Interviewer: The target is a cytidine deaminase from the Terrabacteria group: MKENLEKIIENSYSPYSEFKTSSIVKMKNGQEFIGVNVENASFKNGLCAEQVAIAAAVAEGYSKPDFEELHVYGISNSFTYPCFLCRQLLLEFFDLEKFVFIYKENGQVKKLKVSDLCPYPFDLEEVKND

The starting binder is an antibody Fv: VH: EVQLQQSGGELAKPGASVKMSCKSSGYTFTDHYMHWAKQAAGAGLEWIGYITPESGITAYNAAFKGKATLAADKSSSTAYMAAAALTSEDSAVYYCARETERGYLYWGQGTTLTVSS VL: DVLMTQAPLTLPVSLGDQASISCRSSQAVLDSDGNTYLEWYLQKPGQSPALLIYKVSNRLSGVPDRFSGSGSGTDFTLKISRVEAEDLGVYYCFQNLLLPLTFGGGTKLEIK

Predicted starting complex, target first:
Amino acid sequence: MKENLEKIIENSYSPYSEFKTSSIVKMKNGQEFIGVNVENASFKNGLCAEQVAIAAAVAEGYSKPDFEELHVYGISNSFTYPCFLCRQLLLEFFDLEKFVFIYKENGQVKKLKVSDLCPYPFDLEEVKND
Amino acid sequence: EVQLQQSGGELAKPGASVKMSCKSSGYTFTDHYMHWAKQAAGAGLEWIGYITPESGITAYNAAFKGKATLAADKSSSTAYMAAAALTSEDSAVYYCARETERGYLYWGQGTTLTVSS
Amino acid sequence: DVLMTQAPLTLPVSLGDQASISCRSSQAVLDSDGNTYLEWYLQKPGQSPALLIYKVSNRLSGVPDRFSGSGSGTDFTLKISRVEAEDLGVYYCFQNLLLPLTFGGGTKLEIK
């Protein structure tokens, strides 16, 4: 998996931040879809690697019951987590128990659930109308 | 109630293979990932890996690559772990463990493997 | 691999005593939101492990409030305020974030 993420990350379009990311989504049927970040001079118009990978799967006709794993890599000394917009997209297409894997350049891998990345885990005292 | 019923204890000779089972009930088998762990006699616990029961996707601790093979059968709600080329160091209790919604583990009762020369 | 080191290996106590078990990780096991993925399991004699505490300090529903977890960074503690006979067994800390997932070596709580 990491070797594949390293290969595709070379295609990142990141001239403004110079920070490269790549992502692979793994479908329940074993199919994979790739993404790299695509920056714009206006950062609001940029695309995260995760967005590109998920959109590629949707363009091939996949939907929420089909998504199994998300893999994310950034060339950094720290772990590159999905951004807030990408986390909202995860909620749309992934069930909460699915794994997200975050790869560091040195080979370390974090495993998180979609529910760990996305807002408002239930609190035992909770259920307020915020 | 959730139950993980593991197969009975195994006696094996060095060099043999074994396949143990973990039958699930009381929940939807394909909605929860299945982990496996090893506990050698008088020793601590080691994480072997997991399988996604719906899709059969696996990840392994590098220490168990080539030793353990994980599988799942959706039709029988049963997860399997096979171990090959057994040595006395493979003698242990092996657990299946269902991942819960919060990510922590719910454990089966264990299968004891004894490898004797 | 993240090494999880528990102390003591064996903890003899009298019923009603306070018990304290330490766990140290070789590196931090936290996400970008500051959640630390440290869990405590109890394996009673002849039984499989059962969760007590997840994310450092959150007791599982049904776990007595005499159990408390604390810690930050790489140093974690499980405390039992008044040990009961049902608390005897082996306690494991577990980090559930960095692959491979790793357990501590265990702490056996036993009666003097």

Where do they meet?

Designer: Light CDR-L3 runs along the target's lysine-rich strand from Gln108 to Lys113, while CDR-L1 reaches target Tyr81, Arg87 and Asp116. The heavy chain covers target Lys28, Glu68 and Phe99. I call binder residues heavy or light, numbered sequentially along each chain rather than by an antibody scheme; all others are the target's. None of these binders has been made or tested, so structures and outcomes alike are predictions.

Interviewer: Each trial is compared with the current lead, initially the starting design. What does heavy E99R do?

Designer: It is predicted to be strongly deleterious. Heavy Glu99, in CDR-H3, rests against Phe99 and forms salt bridges with Lys111 and Lys113. With arginine, the model cannot place the antibody reliably, probably because a positive charge now faces those lysines.

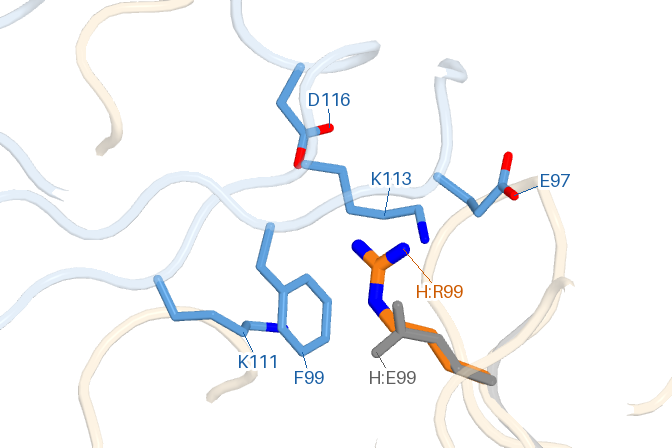
Heavy E99R is laid onto the earlier pose near target Phe99, Lys111 and Lys113, with the old side chain gray, the new one orange and target residues blue. In every panel, a dashed line is a polar contact in that particular model; the description keeps to bonds found in a majority of the models.

Interviewer: What about heavy R102A with light L99I?

Designer: Computed binding goes down. Heavy 102, in CDR-H3, has no stable contact either way. Light Leu99, in CDR-L3, touches Phe101, Val109 and Lys111 and makes a backbone hydrogen bond with Val109. Isoleucine keeps everything except Phe101. Branching nearer the backbone may limit its reach, though either mutation could be responsible.

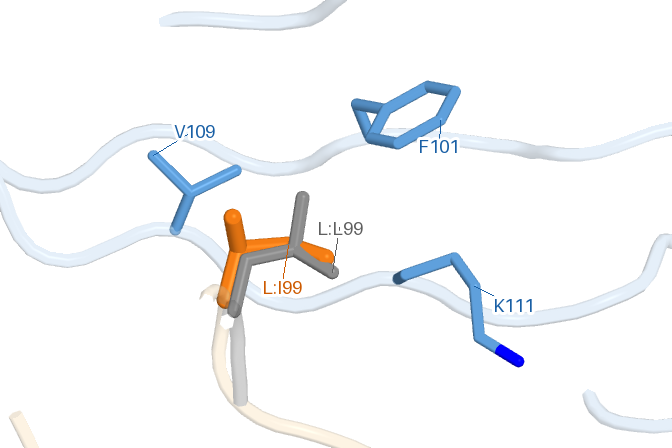
Light L99I is shown with target Phe101, Val109 and Lys111.

Interviewer: And heavy S55N with heavy G103D?

Designer: The pair is predicted to bind far worse. Heavy Ser55, in CDR-H2, lies against Lys28 and hydrogen-bonds to Glu68, while heavy Gly103, in CDR-H3, just grazes Lys113. No dependable pose emerges for the variant. Both side chains grow, so crowding is possible, but I cannot separate their effects here.

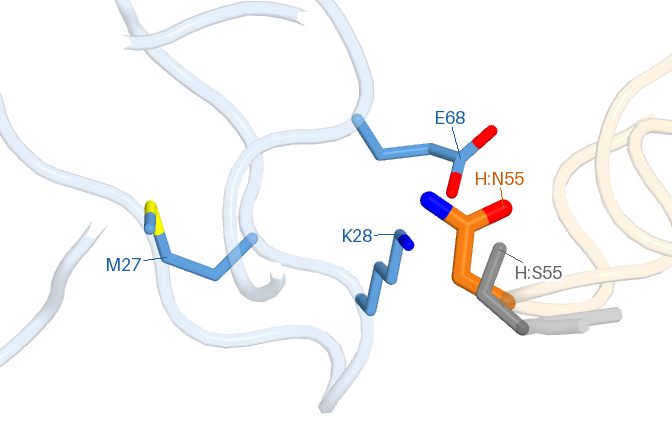
Heavy S55N is laid onto the earlier pose beside target Lys28 and Glu68.

Interviewer: How do light S32G and light Y37I fare together?

Designer: They are much less likely to bind, by the model. In CDR-L1, light Ser32 touches Tyr81 and hydrogen-bonds to Arg87, and light Tyr37 covers Leu112 and Asp116. The variant's placement is uncertain. Losing the serine hydroxyl, the broad aromatic ring or both could undermine this loop's hold.

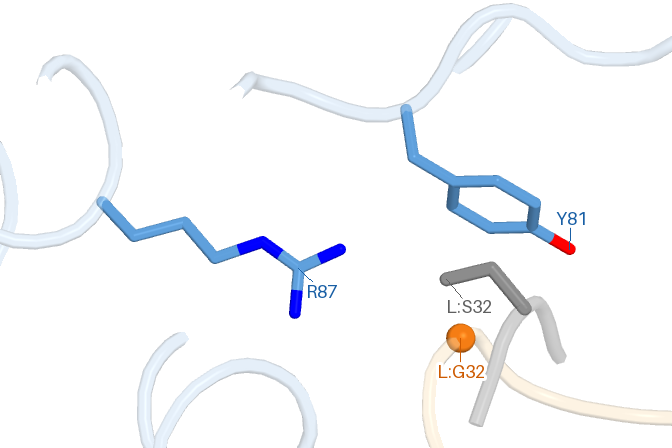
Light S32G is shown with target Tyr81 and Arg87.

Interviewer: What happens with light L30R and light L98F?

Designer: That is predicted to be beneficial, and it becomes the current lead. Light 30, in CDR-L1, keeps its backbone hydrogen bond to Lys110. In CDR-L3, light Phe98 retains leucine's contacts with Phe79 and Lys110 and adds Gln108, while heavy Tyr33 loses some packing against Glu68. The larger ring may fill the space better, but the credit belongs to the pair.

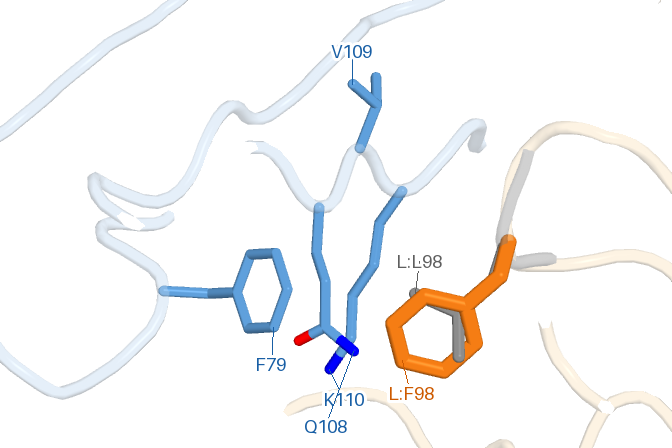
Light L98F is shown with target Phe79, Gln108 and Lys110.

Interviewer: What about heavy I57L with heavy R98G?

Designer: They are predicted to bind worse. At heavy 57, in CDR-H2, leucine keeps Lys26 and Glu68 and adds Glu69. Heavy 98, at the base of CDR-H3, makes no lasting contact either way. Heavy Tyr33 trades its hydrogen bond to Glu68 for one to the Phe99 backbone and leaves Lys98, and heavy Glu54 loses a salt bridge with Lys28. Those shifts may outweigh the gains.

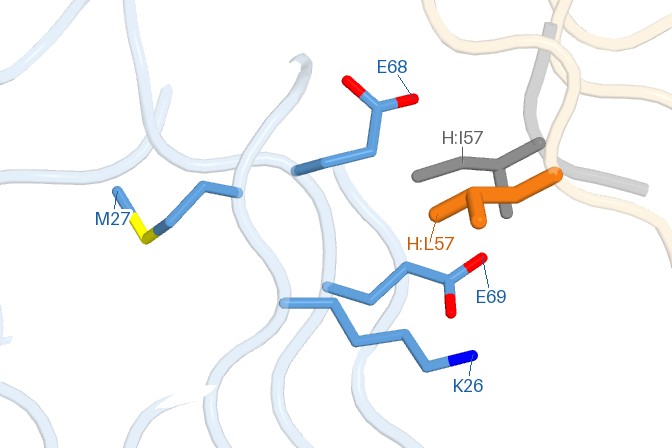
Heavy I57L is shown with target Lys26, Glu68 and Glu69.

Interviewer: And light L60S with light N96E?

Designer: Computed binding falls sharply. Light Leu60, in CDR-L2, has no regular contact, whereas light Asn96, in CDR-L3, hydrogen-bonds to Lys111. The variant has no trustworthy pose. Glutamate might seem a natural partner for lysine, but its length or charge may not fit here, and L60S could also contribute.

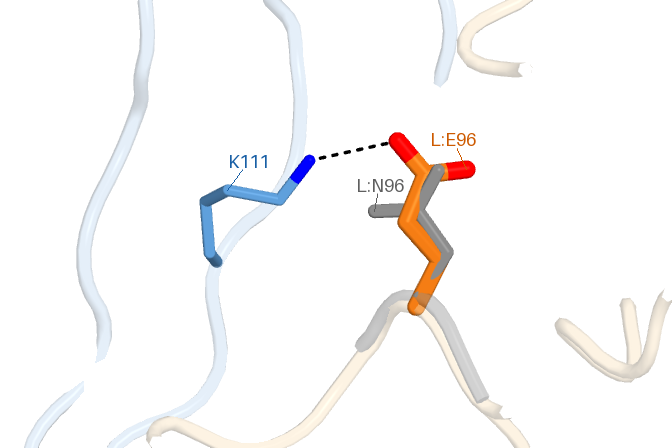
Light N96E is shown with target Lys111.

Interviewer: What does light K55A do?

Designer: It is predicted to be deleterious. Light Lys55, in CDR-L2, forms a salt bridge with Asp116, and alanine no longer engages the target. Heavy Ser55 gains packing against Glu68, which apparently does not make up for the lost charge pair.

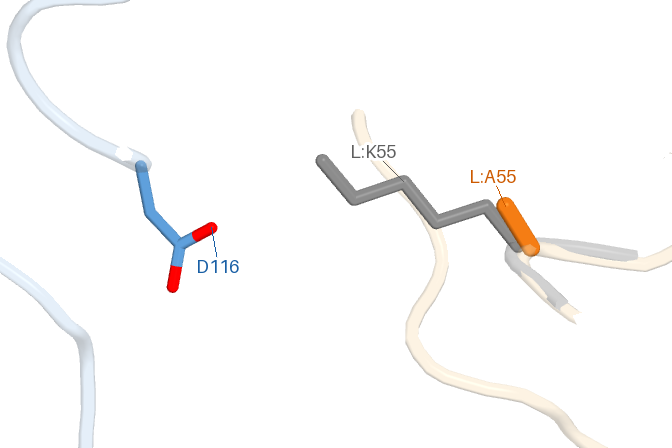
Light K55A is shown with target Asp116.

Interviewer: And light S61Y?

Designer: It is predicted to be about neutral, so the current lead stays. Neither serine nor tyrosine at this CDR-L2 position touches the target consistently, so the added ring seems to have nothing to work with.

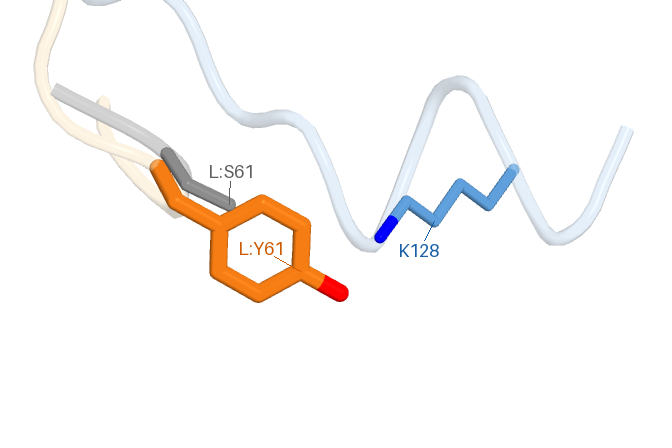
Light S61Y is shown with target Lys128.

Interviewer: How about heavy Y104L with light N35T?

Designer: The model makes that less likely to bind. Heavy 104, in CDR-H3, has no persistent contact before or after, and light 35, in CDR-L1, loses its faint touch on Asp116. Elsewhere, backbone hydrogen bonds appear from heavy Thr100 to Lys113 and from light Ser32 to Tyr81. However, heavy Glu54 loses its bridge to Lys28 and light Phe98 leaves Gln108, suggesting an indirect effect on how the loops sit.

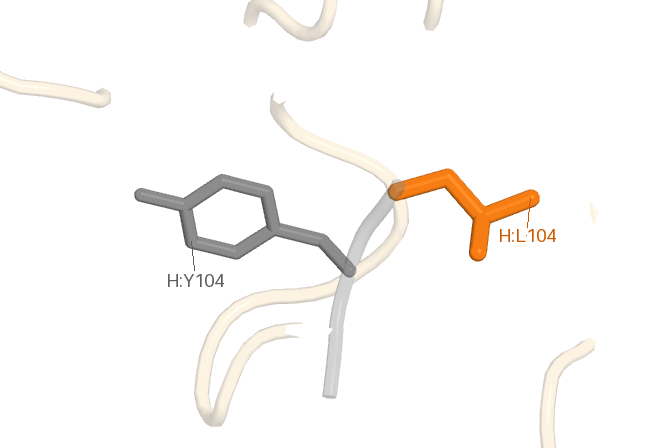
Heavy Y104L is shown with the old binder laid onto the new pose and no target residue near enough to draw.

Interviewer: What does heavy S55N do alone?

Designer: Computed binding goes down. Asparagine keeps serine's contacts with Lys28 and Glu68 and adds a hydrogen bond to the Lys28 backbone. But heavy Glu54 now sits close to Glu68, and repulsion may cancel the gain. The milder drop hints that G103D contributed earlier, although the lead has changed since.

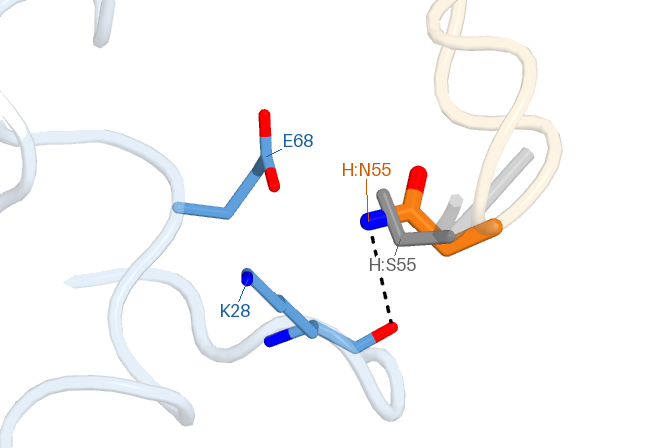
Heavy S55N is shown with target Lys28 and Glu68.

Interviewer: And light L99M?

Designer: It is predicted to bind better and becomes the current lead. Methionine keeps leucine's contacts with Phe101, Val109 and Lys111, including the backbone hydrogen bond, so the contacts alone don't explain the gain. A flexible, unbranched side chain may settle more comfortably here, which would fit isoleucine's failure to reach Phe101.

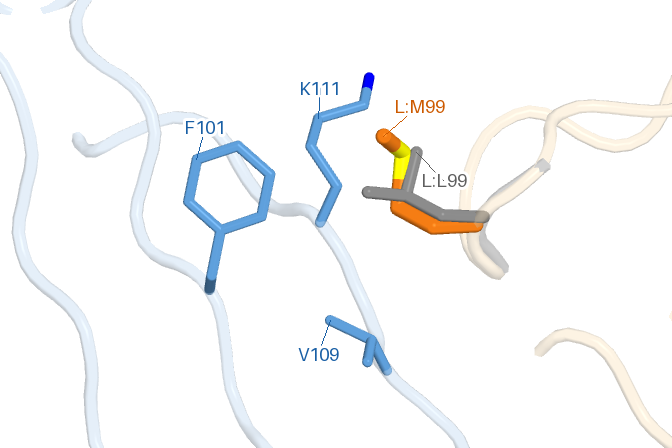
Light L99M is shown with target Phe101, Val109 and Lys111.

Interviewer: What about heavy I57L alone?

Designer: The prediction is deleterious. Leucine again keeps Lys26 and Glu68 and adds Glu69, so the earlier drop need not have come from R98G. No lost contact accounts for this; isoleucine's shape may simply suit the loop better.

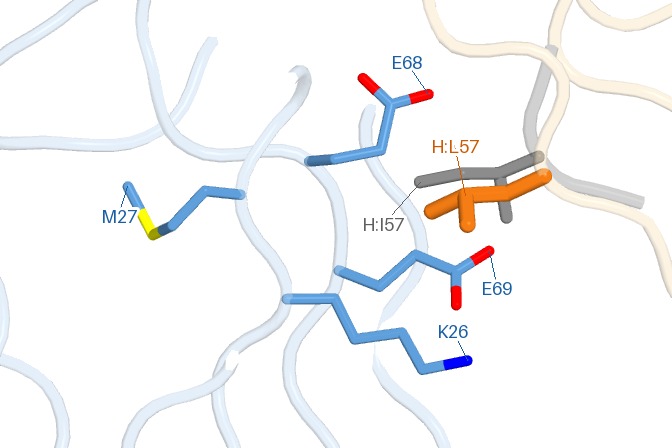
Heavy I57L is shown with target Lys26, Glu68 and Glu69.

Interviewer: How do heavy Y33G and light R30E fare?

Designer: They are predicted to bind far worse. Heavy Tyr33, in CDR-H1, hydrogen-bonds to Glu68 and lies against Lys98 and Phe99; glycine does none of this. CDR-H2 rearranges its contacts, with heavy Glu54 losing its bridge to Lys28. Light Glu30 keeps the backbone bond to Lys110. I suspect the missing ring, but the charge reversal is not ruled out.

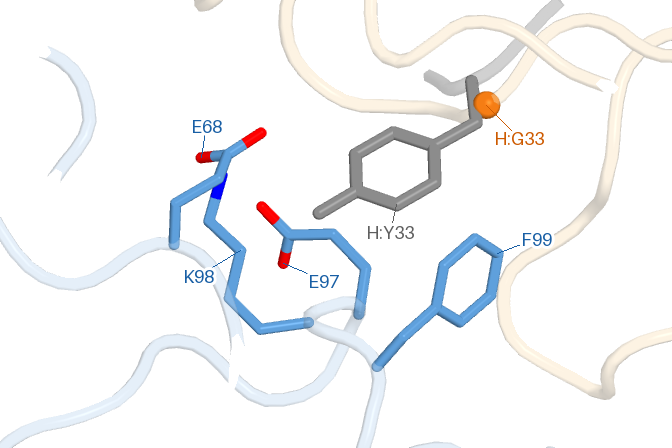
Heavy Y33G is shown with target Glu68, Lys98 and Phe99.

Interviewer: And light L97N?

Designer: Computed binding drops steeply. Light Leu97, in CDR-L3, nestles against Lys110 and Leu112 while its backbone hydrogen-bonds to that of Lys111. With asparagine, no convincing pose is found. A polar amide is probably a poor match for a leucine and the hydrocarbon stem of a lysine.

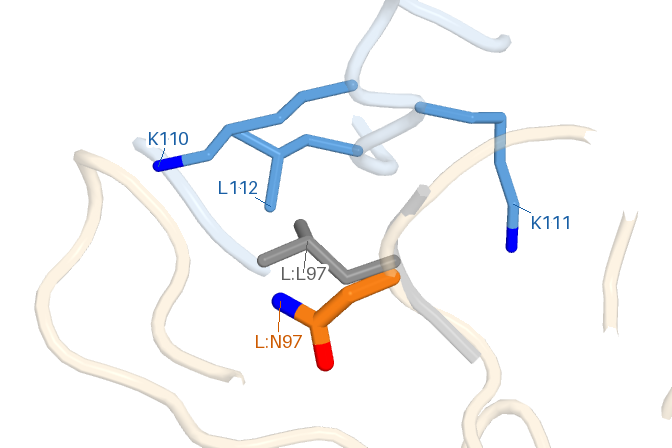
Light L97N is laid onto the earlier pose beside target Lys110, Lys111 and Leu112.

Interviewer: What does light D31N do?

Designer: It is predicted to be strongly deleterious. At this CDR-L1 position, asparagine keeps aspartate's contacts with Tyr81 and Leu112 and adds a hydrogen bond to Tyr81, while heavy Glu99 regains a bridge to Lys111. Yet Arg87 loses both its hydrogen bond with light Ser32 and its salt bridge with light Asp33. The aspartate may organize the loop so that its neighbours can hold that arginine.

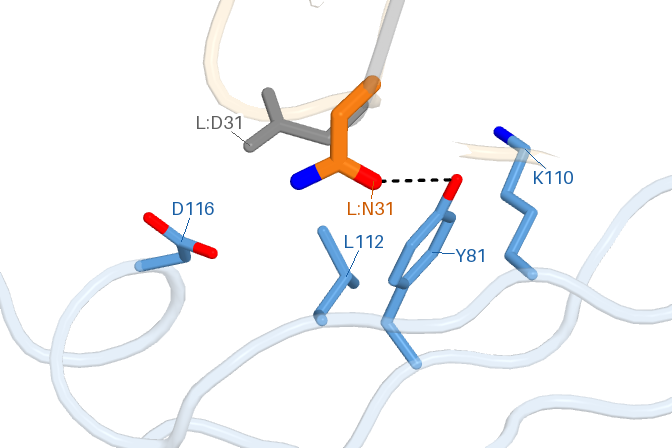
Light D31N is shown with target Tyr81 and Leu112.

Interviewer: And heavy T52P with heavy T100S?

Designer: This pair is more likely to bind, by the model, and becomes the current lead. Heavy 52, in CDR-H2, still touches Glu68, and heavy 100, in CDR-H3, still only brushes Lys113. Heavy Ser55 gains packing against Glu68 and heavy Ile57 against Lys28, while heavy Tyr50 gives up Glu69 and Phe101. Proline may stiffen CDR-H2 in a useful shape, but neither mutation is isolated.

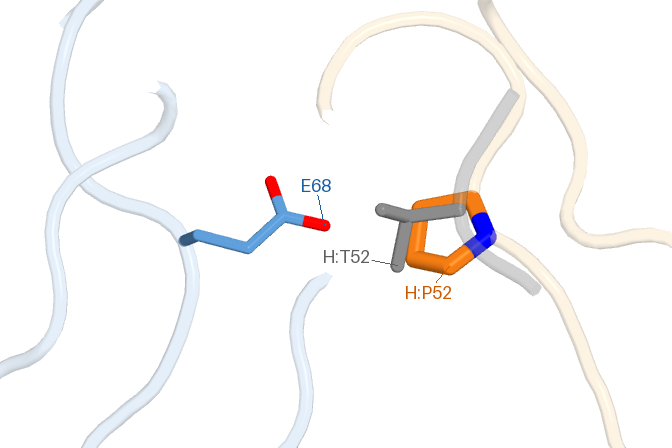
Heavy T52P is shown with target Glu68.

Interviewer: Which design is best overall?

Designer: That one, carrying heavy T52P and T100S with light L30R, L98F and L99M. It is predicted to bind far better than the start, with a confidently modelled interface.

Its sequence is: VH: EVQLQQSGGELAKPGASVKMSCKSSGYTFTDHYMHWAKQAAGAGLEWIGYIPPESGITAYNAAFKGKATLAADKSSSTAYMAAAALTSEDSAVYYCARESERGYLYWGQGTTLTVSS VL: DVLMTQAPLTLPVSLGDQASISCRSSQAVRDSDGNTYLEWYLQKPGQSPALLIYKVSNRLSGVPDRFSGSGSGTDFTLKISRVEAEDLGVYYCFQNLFMPLTFGGGTKLEIK

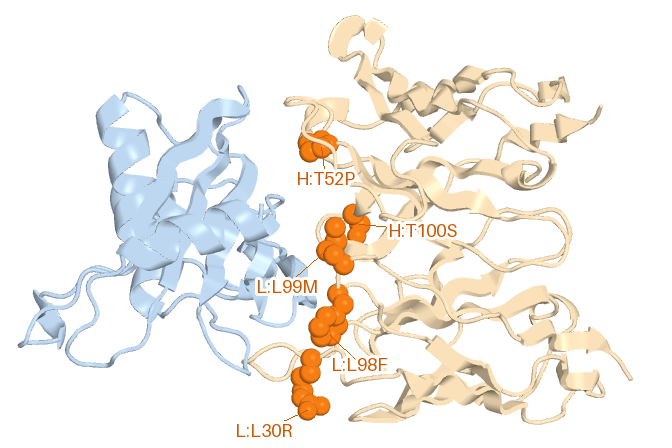
The final complex is shown with the target pale blue, the binder pale orange and side chains that differ from the start as orange spheres.

Interviewer: What does this target want from a binder?

Designer: The predictions favor a CDR-L3 that pairs its backbone with Val109 and Lys111 and lays nonpolar side chains along that strand: leucine at light 97, methionine at light 99 and, on paired evidence, phenylalanine at light 98. They also favor matched charges, with heavy Glu99 facing the strand's lysines, light Lys55 meeting Asp116, and light Asp31 apparently helping light Ser32 and Asp33 hold Arg87.

Around Lys28, Glu68 and Phe99, they favor a small serine at heavy 55 and isoleucine at heavy 57. Paired trials also support proline at heavy 52 and keeping heavy Tyr33, light Tyr37 and light Asn96. They argue against a positive charge at heavy 99, a polar residue at light 97 and removing the charge at light 31 or 55. An added contact is not enough by itself, especially when neighbouring residues lose theirs.